# Reading a nanobody interface on a DUF6883 protein

The target, a DUF6883 domain-containing protein from a Solirubrobacterales bacterium: MAWPPKIGELLPRAEDAYGVHEKLAGYSLNLDHPGPGKKAEGFARVLAITAEDLAHVAEVLLRGIRTTSVSRVRSAGQYGFHCEVIVPVRGLRDRADRVASVLTAWQIRHDGDPPRLITAYIVSRVE

The starting binder, a nanobody (VHH): QVQLVESGGGLVQAGGSLRLSCAASGSTSNIFMVGWYRQAPGKQRELVAVIINGYLAGYADSVEGRSTISSDNAKNTVYLQLSSLKPEDTAVYYCNAQVLRLDPDLTLENYWGQGTQVTVSS

Here is the predicted structure of the unmutated complex.
């Protein structure tokens, strides 16, 4: 994959993506964090995914971005690009019959750099 | 299995508009995303626009600001509205659907239509 990132192509260096465990633990799955509390509530209510499931969710997202193409790219000027990849994620336990779409957002600062997770959250609701 | 049929292509003058339709039939309840691609002679096929779960839209830079992708769930049809058409938009436009298999790995299967020709004249 060449630079810059484009929709319809895979995230550049997706196999080297990083920051996932840290972002999930600190924000996306952290019910006690003041800023991202709504995201953690979504994961828990919709998919029954909580901080206890961090390793599982990280693996699912890292696998998903290697096979699911970029759906949005935004330039951050000289600081690189922000890329979105929307990944289907199956729920756990009493939600195992559900699948939701999780938006994952990634920063790639320079050509050749691996993507770093900025955020992850559910963008579709189970109806 | 999903079948896709594109329509709405044709000859149009520069500056004009077209609405392309992608009608889906078969097992359509598990469609995860629908994309419109195009391929001009001698070029690689490229994604033009994508709609995920029927409402989350994304666009290639080449058409952003002059295209809209939308879904009509009642008709199982996805539309691509192109405006301010340019000769460089001339291509065969293809509809792609990625269908989610509810297996343990959540495999996405691709289905393609036959394509519809868009020709933009000066």
């Amino acid at each position: 994959m060449a630079w810059p990132p484009k929709i319809g192509e895979l995230l550049p260096r997706a196999e080297d993506a990083y920051g996932v465990h840290e972002k999930l633990a600190g924000y996306s799955l952290n019910l006690d964090h003041p800023g991202p509390g709504k995201k953690a509530e979504g994961f828990a209510r919709v998919l029954a995914i909580t901080a206890e499931d961090l390793a599982h969710v990280a693996e699912v997202l890292l696998r998903g971005i290697r096979t699911t193409s970029v759906s949005r790219v935004r330039s951050a000027g000289q600081y690189g690009f922000h890329c979105e990849v929307i990944v289907p994620v199956r729920g756990l336990r009493d939600r195992a019959d559900r699948v939701a779409s999780v938006l994952t957002a990634w920063q790639i600062r320079h050509d050749g750099d691996p993507p770093r997770l900025i955020t992850a959250y559910i963008v579709s609701r189970v109806e | 299995q999903v079948q896709l049929v594109e329509s709405g292509g044709g000859l149009v003058q520069a500056g004009g508009s077209l609405r392309l339709s992608c009608a889906a039939s078969g097992s359509t309840s598990n469609i995860f995303m629908v994309g419109w691609y195009r391929q001009a002679p001698g070029k690689q096929r490229e994604l033009v626009a994508v709609i995920i779960n029927g409402y989350l839209a994304g666009y290639a830079d080449s058409v952003e600001g002059r295209s809209t992708i939308s879904s009509d769930n009642a008709k199982n049809t996805v539309y691509l509205q192109l405006s301010s058409l340019k000769p460089e938009d001339t291509a065969v436009y293809y509809c792609n659907a990625q269908v989610l298999r509810l297996d343990p790995d959540l495999t996405l299967e691709n289905y393609w239509g036959q394509g519809t020709q868009v020709t933009v004249s000066s």

The site consists mostly of strands, with a hydrophobic patch around target I86, P88, V89 and V99. Binder F32 in CDR1, I52 and L56 in CDR2, and L100 and L106 in CDR3 cover this patch. The CDR3 backbone hydrogen-bonds to target R90, while the framework rests on target I7 and G8.

Numbering runs sequentially along each chain, without an antibody scheme. Every structure and effect on binding here is a computed estimate, plausible but unmeasured. Each trial modifies the baseline, the best binder so far.

## The hydrophobic patch and its neighbours

Q: What happens with F32M in CDR1 and G58T in CDR2?

A: Predicted affinity is far lower, and the baseline stands. Binder F32 lies against target I86 and P88, while G58 only grazes target I7 and S71. The variant cannot be placed reliably, so lost aromatic packing is just one possible cause.

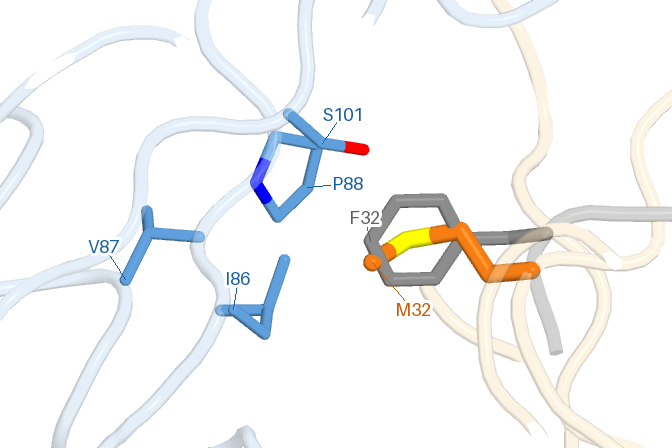
F32M beside target I86, P88 and S101, with the old side chain gray, the new one orange and target residues blue. Dashes in these pictures mark polar contacts in a single prediction; some don't hold up in repeat predictions, and the text doesn't count them.

Q: How do Y55H in CDR2 and L106I in CDR3 fare?

A: They are predicted to boost binding greatly, and both enter the baseline. Histidine skims target V123 and S124 as tyrosine does, and isoleucine keeps leucine's contacts with target P88, V89, R90 and V99. Nearby, binder L102 gains packing against target R90 and V99, and a backbone hydrogen bond to R90 passes from binder D103 to P104, although L56 leaves target I86. Isoleucine's earlier branch may seat CDR3 better.

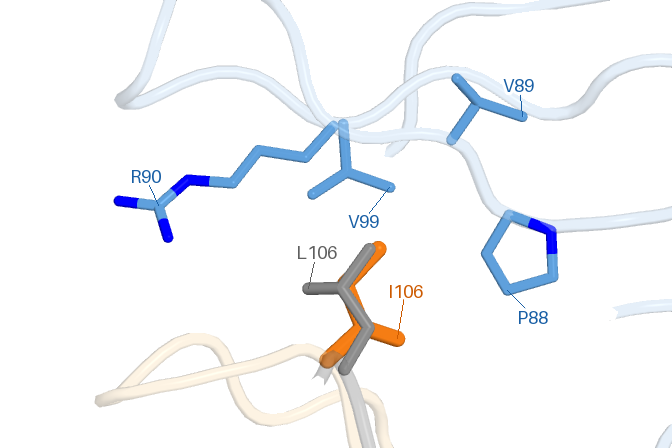
L106I among target P88, V89, R90 and V99.

Q: What about F32L with V50T and H55S?

A: This set is predicted to diminish binding sharply and is dropped. In the baseline, F32 meets target I86, P88 and V126, V50 meets target S71, and H55 is peripheral. Leucine removes a ring and threonine adds polarity, but without a dependable pose neither can be blamed.

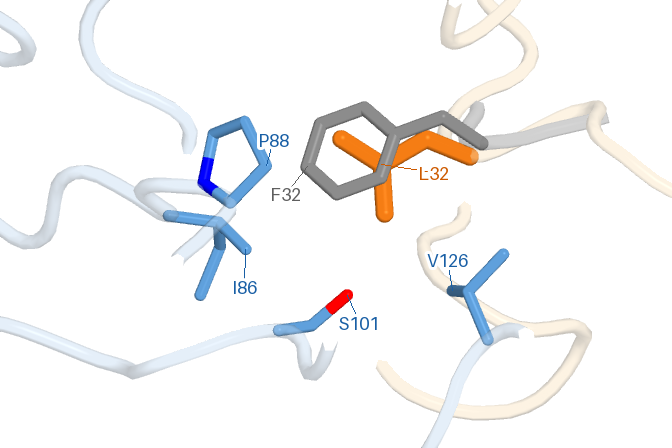
F32L with target I86, P88, S101 and V126.

Q: Suppose the replacements are F32P and G58R?

A: Predicted affinity is much lower, so neither stays. Proline retains target V126 but gives up I86 and P88. Arginine reaches target S71 and R72 and forms a salt bridge with target E84, yet sits close to R72's like charge. Binder V50 and A60 also lose their contacts. Lost packing and repulsion may outweigh the bridge.

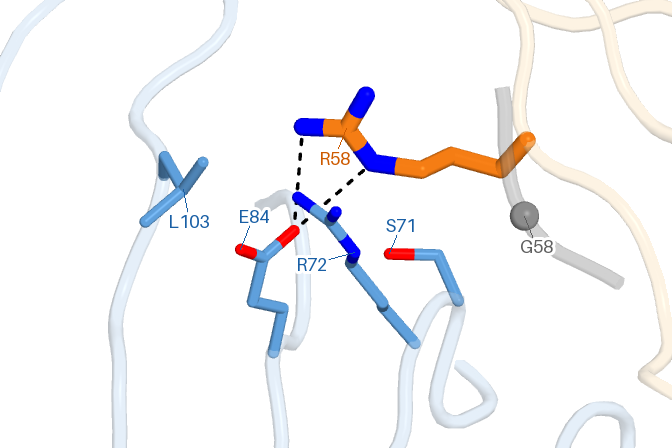
G58R near target S71, R72, E84 and L103.

Q: What follows from two new aromatic rings, I52F and I106Y?

A: The pair is predicted to diminish binding severely and is discarded. Binder I52 normally contacts target I86, and I106 nestles among target P88, V89, R90 and V99. No trustworthy pose emerges; perhaps one or both rings are too bulky.

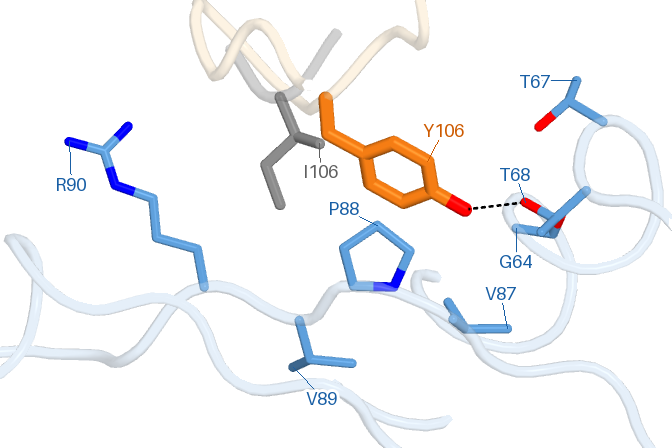
I106Y with target T67, T68, P88, V89 and R90.

Q: Where do F32H, V50A and L56M lead?

A: To far lower predicted affinity, leaving the baseline unchanged. The original side chains cover target I86, P88 and V126 (from F32), S71 (from V50) and V123 (from L56). The variant's placement is uncertain, though polar histidine and small alanine could both weaken this packing.

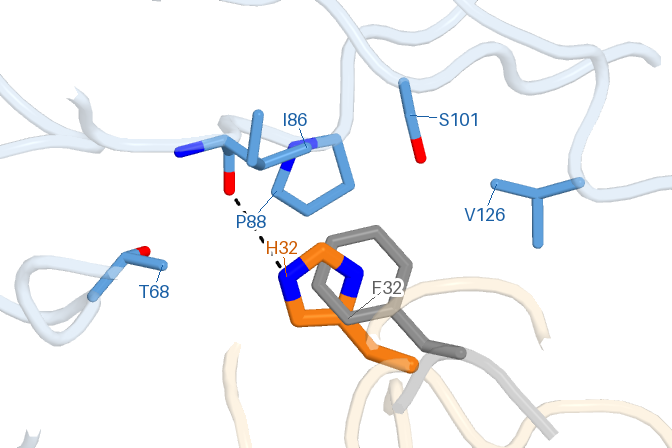
F32H facing target I86, P88, S101 and V126.

## CDR2 and the strand around target S124

Q: What do H55V and A57P do within CDR2?

A: Predicted affinity is about the same, and the baseline is retained. Valine trades histidine's light touch on target V123 and S124 for packing against target V126, which binder F32 loses, so the changes may cancel. Position 57 only brushes target R72 either way.

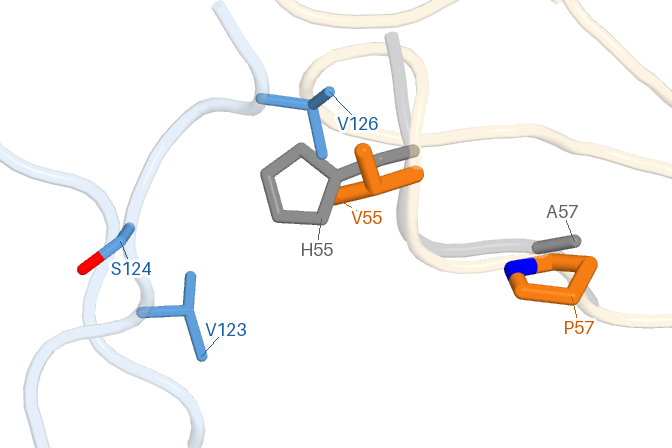
H55V and A57P, with target V123, S124 and V126.

Q: And H55Y, A57T and D103T together?

A: Predicted affinity is higher, and all three are carried forward. The restored tyrosine lies against target S124 and hydrogen-bonds to its backbone, where histidine makes scant contact. Binder position 57 still brushes target R72, and binder position 103 has no lasting contact before or after. Tyrosine's longer reach is a plausible contributor, though this trial does not isolate it.

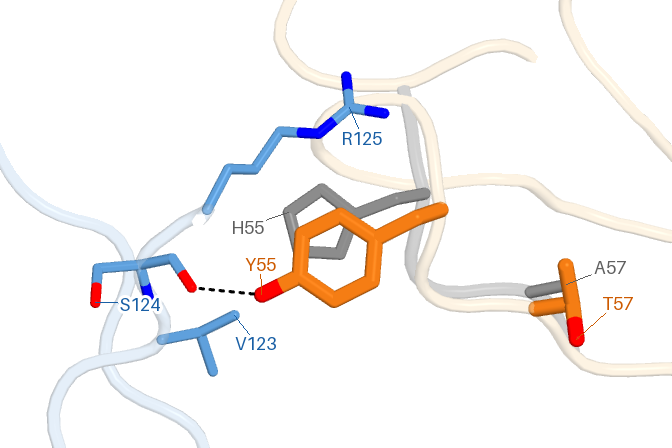
H55Y and A57T, with target V123, S124 and R125.

## CDR3 and the flanks at target R90 and S71

Q: How does the binder respond to T57L, G58S and L102R?

A: They are predicted to diminish binding and are set aside. The L57 backbone gains a hydrogen bond to target R72, and S58 bonds to the backbone of target S71, but binder V50 loses S71. Binder L102 covers target R90, D97 and V99; arginine keeps only the V99 packing and adds a backbone bond to R90. The new bonds apparently fail to repay the lost packing.

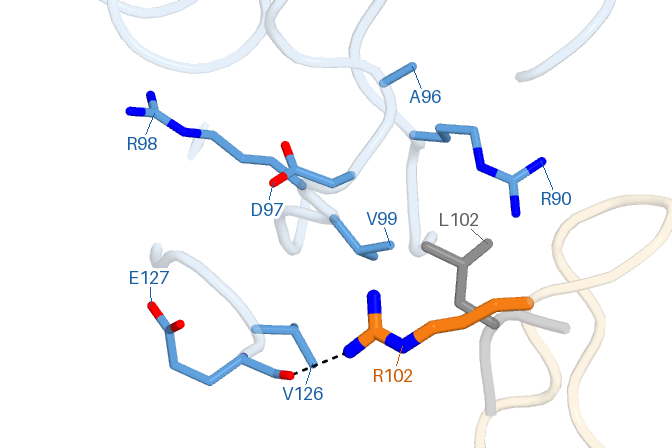
L102R beside target R90, D97, V99 and E127.

Q: What would you expect from Y55K, G58T and L100M?

A: Predicted affinity is far lower, so the baseline holds. Lysine loses tyrosine's bond to target S124, threonine bonds to the backbone of target S71, and methionine keeps leucine's contact with target P88 but not V99. The pose shifts, pulling binder V50 off target S71 and A60 off target I7, so the cost may be spread widely.

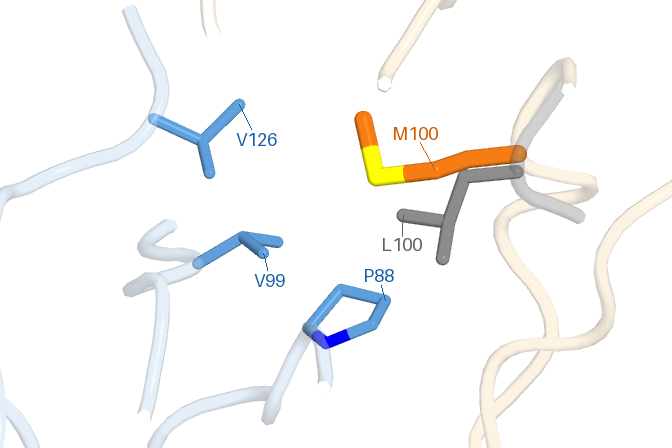
L100M with target P88, V99 and V126, the old binder laid onto the new pose.

Q: What is the effect of N53S, I106F and L108E?

A: The trio is predicted to diminish binding greatly and is rejected. In the baseline, N53 hydrogen-bonds to target S101, I106 sits on the hydrophobic patch, and L108 grazes target P88. With no reliable new pose, excess bulk at 106 or an ill-placed charge at 108 remains conjecture.

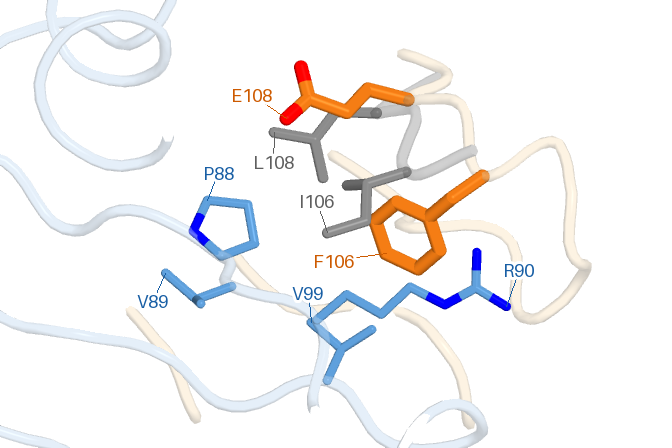
I106F and L108E by target P88, V89, R90 and V99, the variant laid onto the earlier design's pose.

Q: What if N53S comes with F32T and Y59M?

A: Predicted affinity is again much lower, and nothing is kept. The replacements shorten the side chain bonding to target S101, remove the ring on target I86 and P88, and alter a faint contact with target I7. The pose is unresolved, but the result fits a preference for phenylalanine at binder position 32.

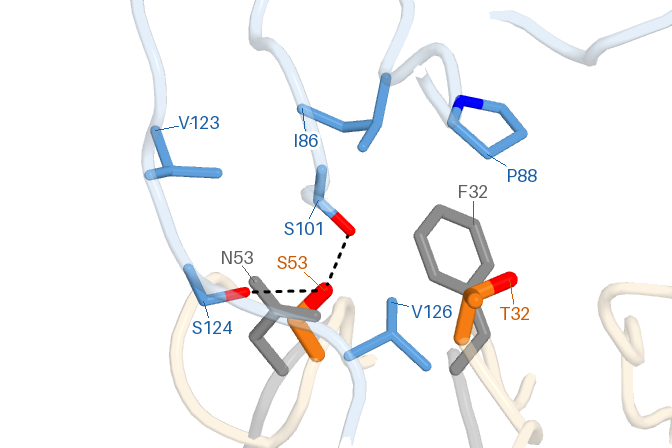
N53S and F32T, with target I86, P88, S101 and S124.

Q: How do Y55S, G58S and I106V compare with the baseline?

A: Their predicted affinity is lower, and they are left behind. Binder S55 loses hold of target S124, while S58 bonds to the backbone of target S71 and V50 again loses that residue. Valine, a carbon shorter than isoleucine, keeps target P88 and R90 but misses V89 and V99, suggesting that it underfills the space.

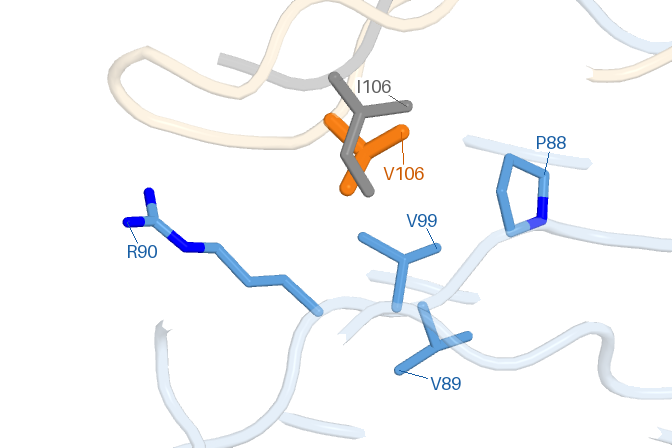
I106V against target P88, V89, R90 and V99.

Q: What comes of G58N with I106L?

A: They are predicted to diminish binding steeply, so G58 and I106 remain. Asparagine engages target S71 and R72 where glycine hardly makes contact, and binder V50 loses S71. Leucine touches the same residues as isoleucine, yet binder L102 and P104 lose their contacts with target R90, whose backbone partner becomes binder T103. This largely reverses the changes seen with L106I, hinting that branching shapes the loop, although G58N clouds the comparison.

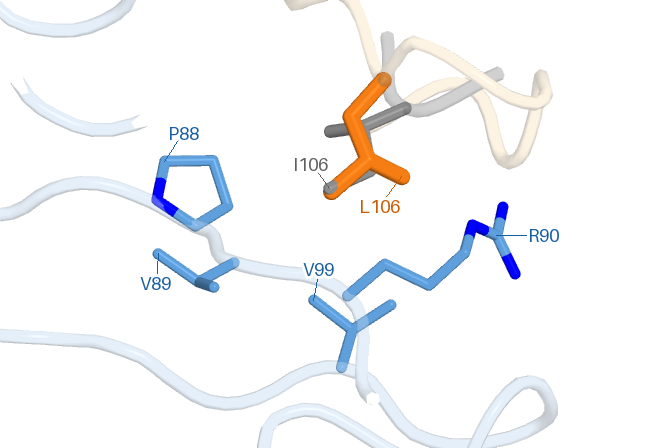
I106L alongside target P88, V89, R90 and V99.

## CDR2 between target I86 and S124

Q: Which way do G54Q, Y55F and L102H move the prediction?

A: Predicted affinity is far lower, and none is adopted. Binder position 54 has no stable contact either way. Phenylalanine still rests on target S124 but lacks the hydroxyl for hydrogen bonding. Histidine reduces leucine's packing on target R90, D97 and V99 to a graze of R90, and binder P104 loses its bond there. A new salt bridge from binder D105 to target R63 seems not to compensate.

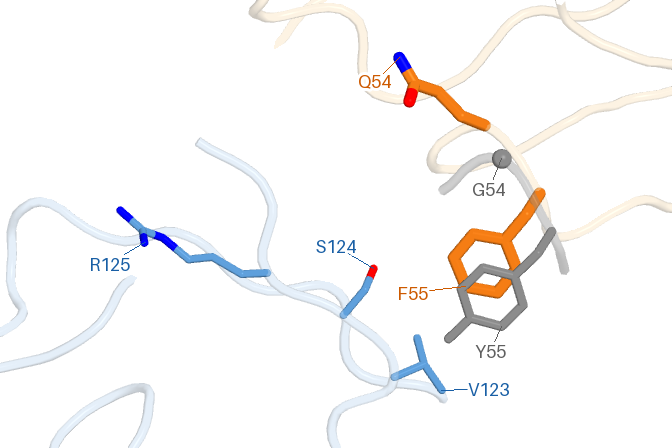
Y55F and G54Q near target V123, S124 and R125.

Q: What happens with I52P, Y59F and P104S?

A: They are predicted to boost binding and join the baseline. Each keeps its predecessor's contact: P52 against target I86, F59 lightly on target I7, and the S104 backbone bonded to target R90. Binder F32, M33 and L56 gain packing on target S101, I86 and L103 respectively, while binder N53 loses its bond to S101 and L100 leaves target P88. Proline may reshape CDR2 so that its neighbours settle closer, but the credit cannot be divided.

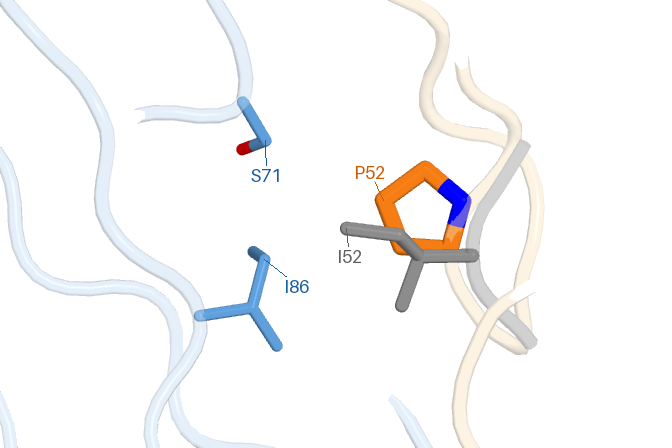
I52P with target S71 and I86.

## The whole interface

That design is the best overall, with far higher predicted affinity than the start. It carries I52P, A57T, Y59F, D103T, P104S and L106I.

Its sequence: QVQLVESGGGLVQAGGSLRLSCAASGSTSNIFMVGWYRQAPGKQRELVAVIPNGYLTGFADSVEGRSTISSDNAKNTVYLQLSSLKPEDTAVYYCNAQVLRLTSDITLENYWGQGTQVTVSS

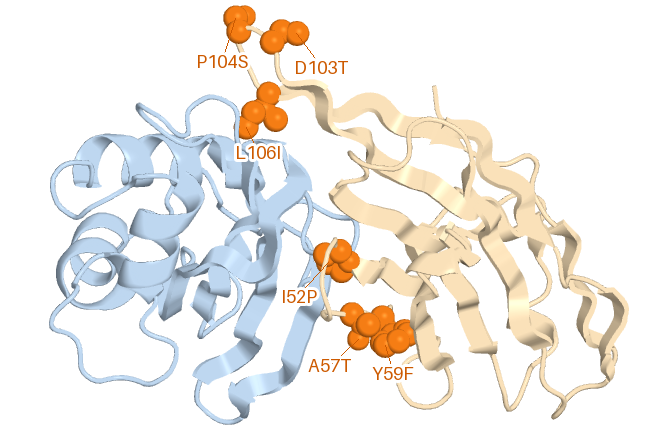
The final complex, with the target pale blue, the binder pale orange and side chains that differ from the start as orange spheres.

Because replacements always come in groups, the preferences at single positions are inferences. The predictions favor closely fitted hydrophobic packing: phenylalanine at binder position 32 over target I86 and P88, a compact nonpolar residue such as proline at 52, and isoleucine at 106 among target P88, V89, R90 and V99. Binder L100 and L102 cover target V99, while the backbone at binder position 104 bonds to target R90.

Around this core, they favor binder V50 on target S71, L56 on target L103 and V123, and framework L47 and A60 on target I7. Binder position 55 is more tolerant, though tyrosine can add a hydrogen bond. Glycine suits position 58, probably by leaving room: every replacement there with a reliable pose loses V50's contact.

The predictions argue against replacing binder F32 or G58, putting a ring or a shorter side chain at 106, and placing polar or charged residues at 102. On this target, an added hydrogen bond or salt bridge appears to be a poor trade for lost packing.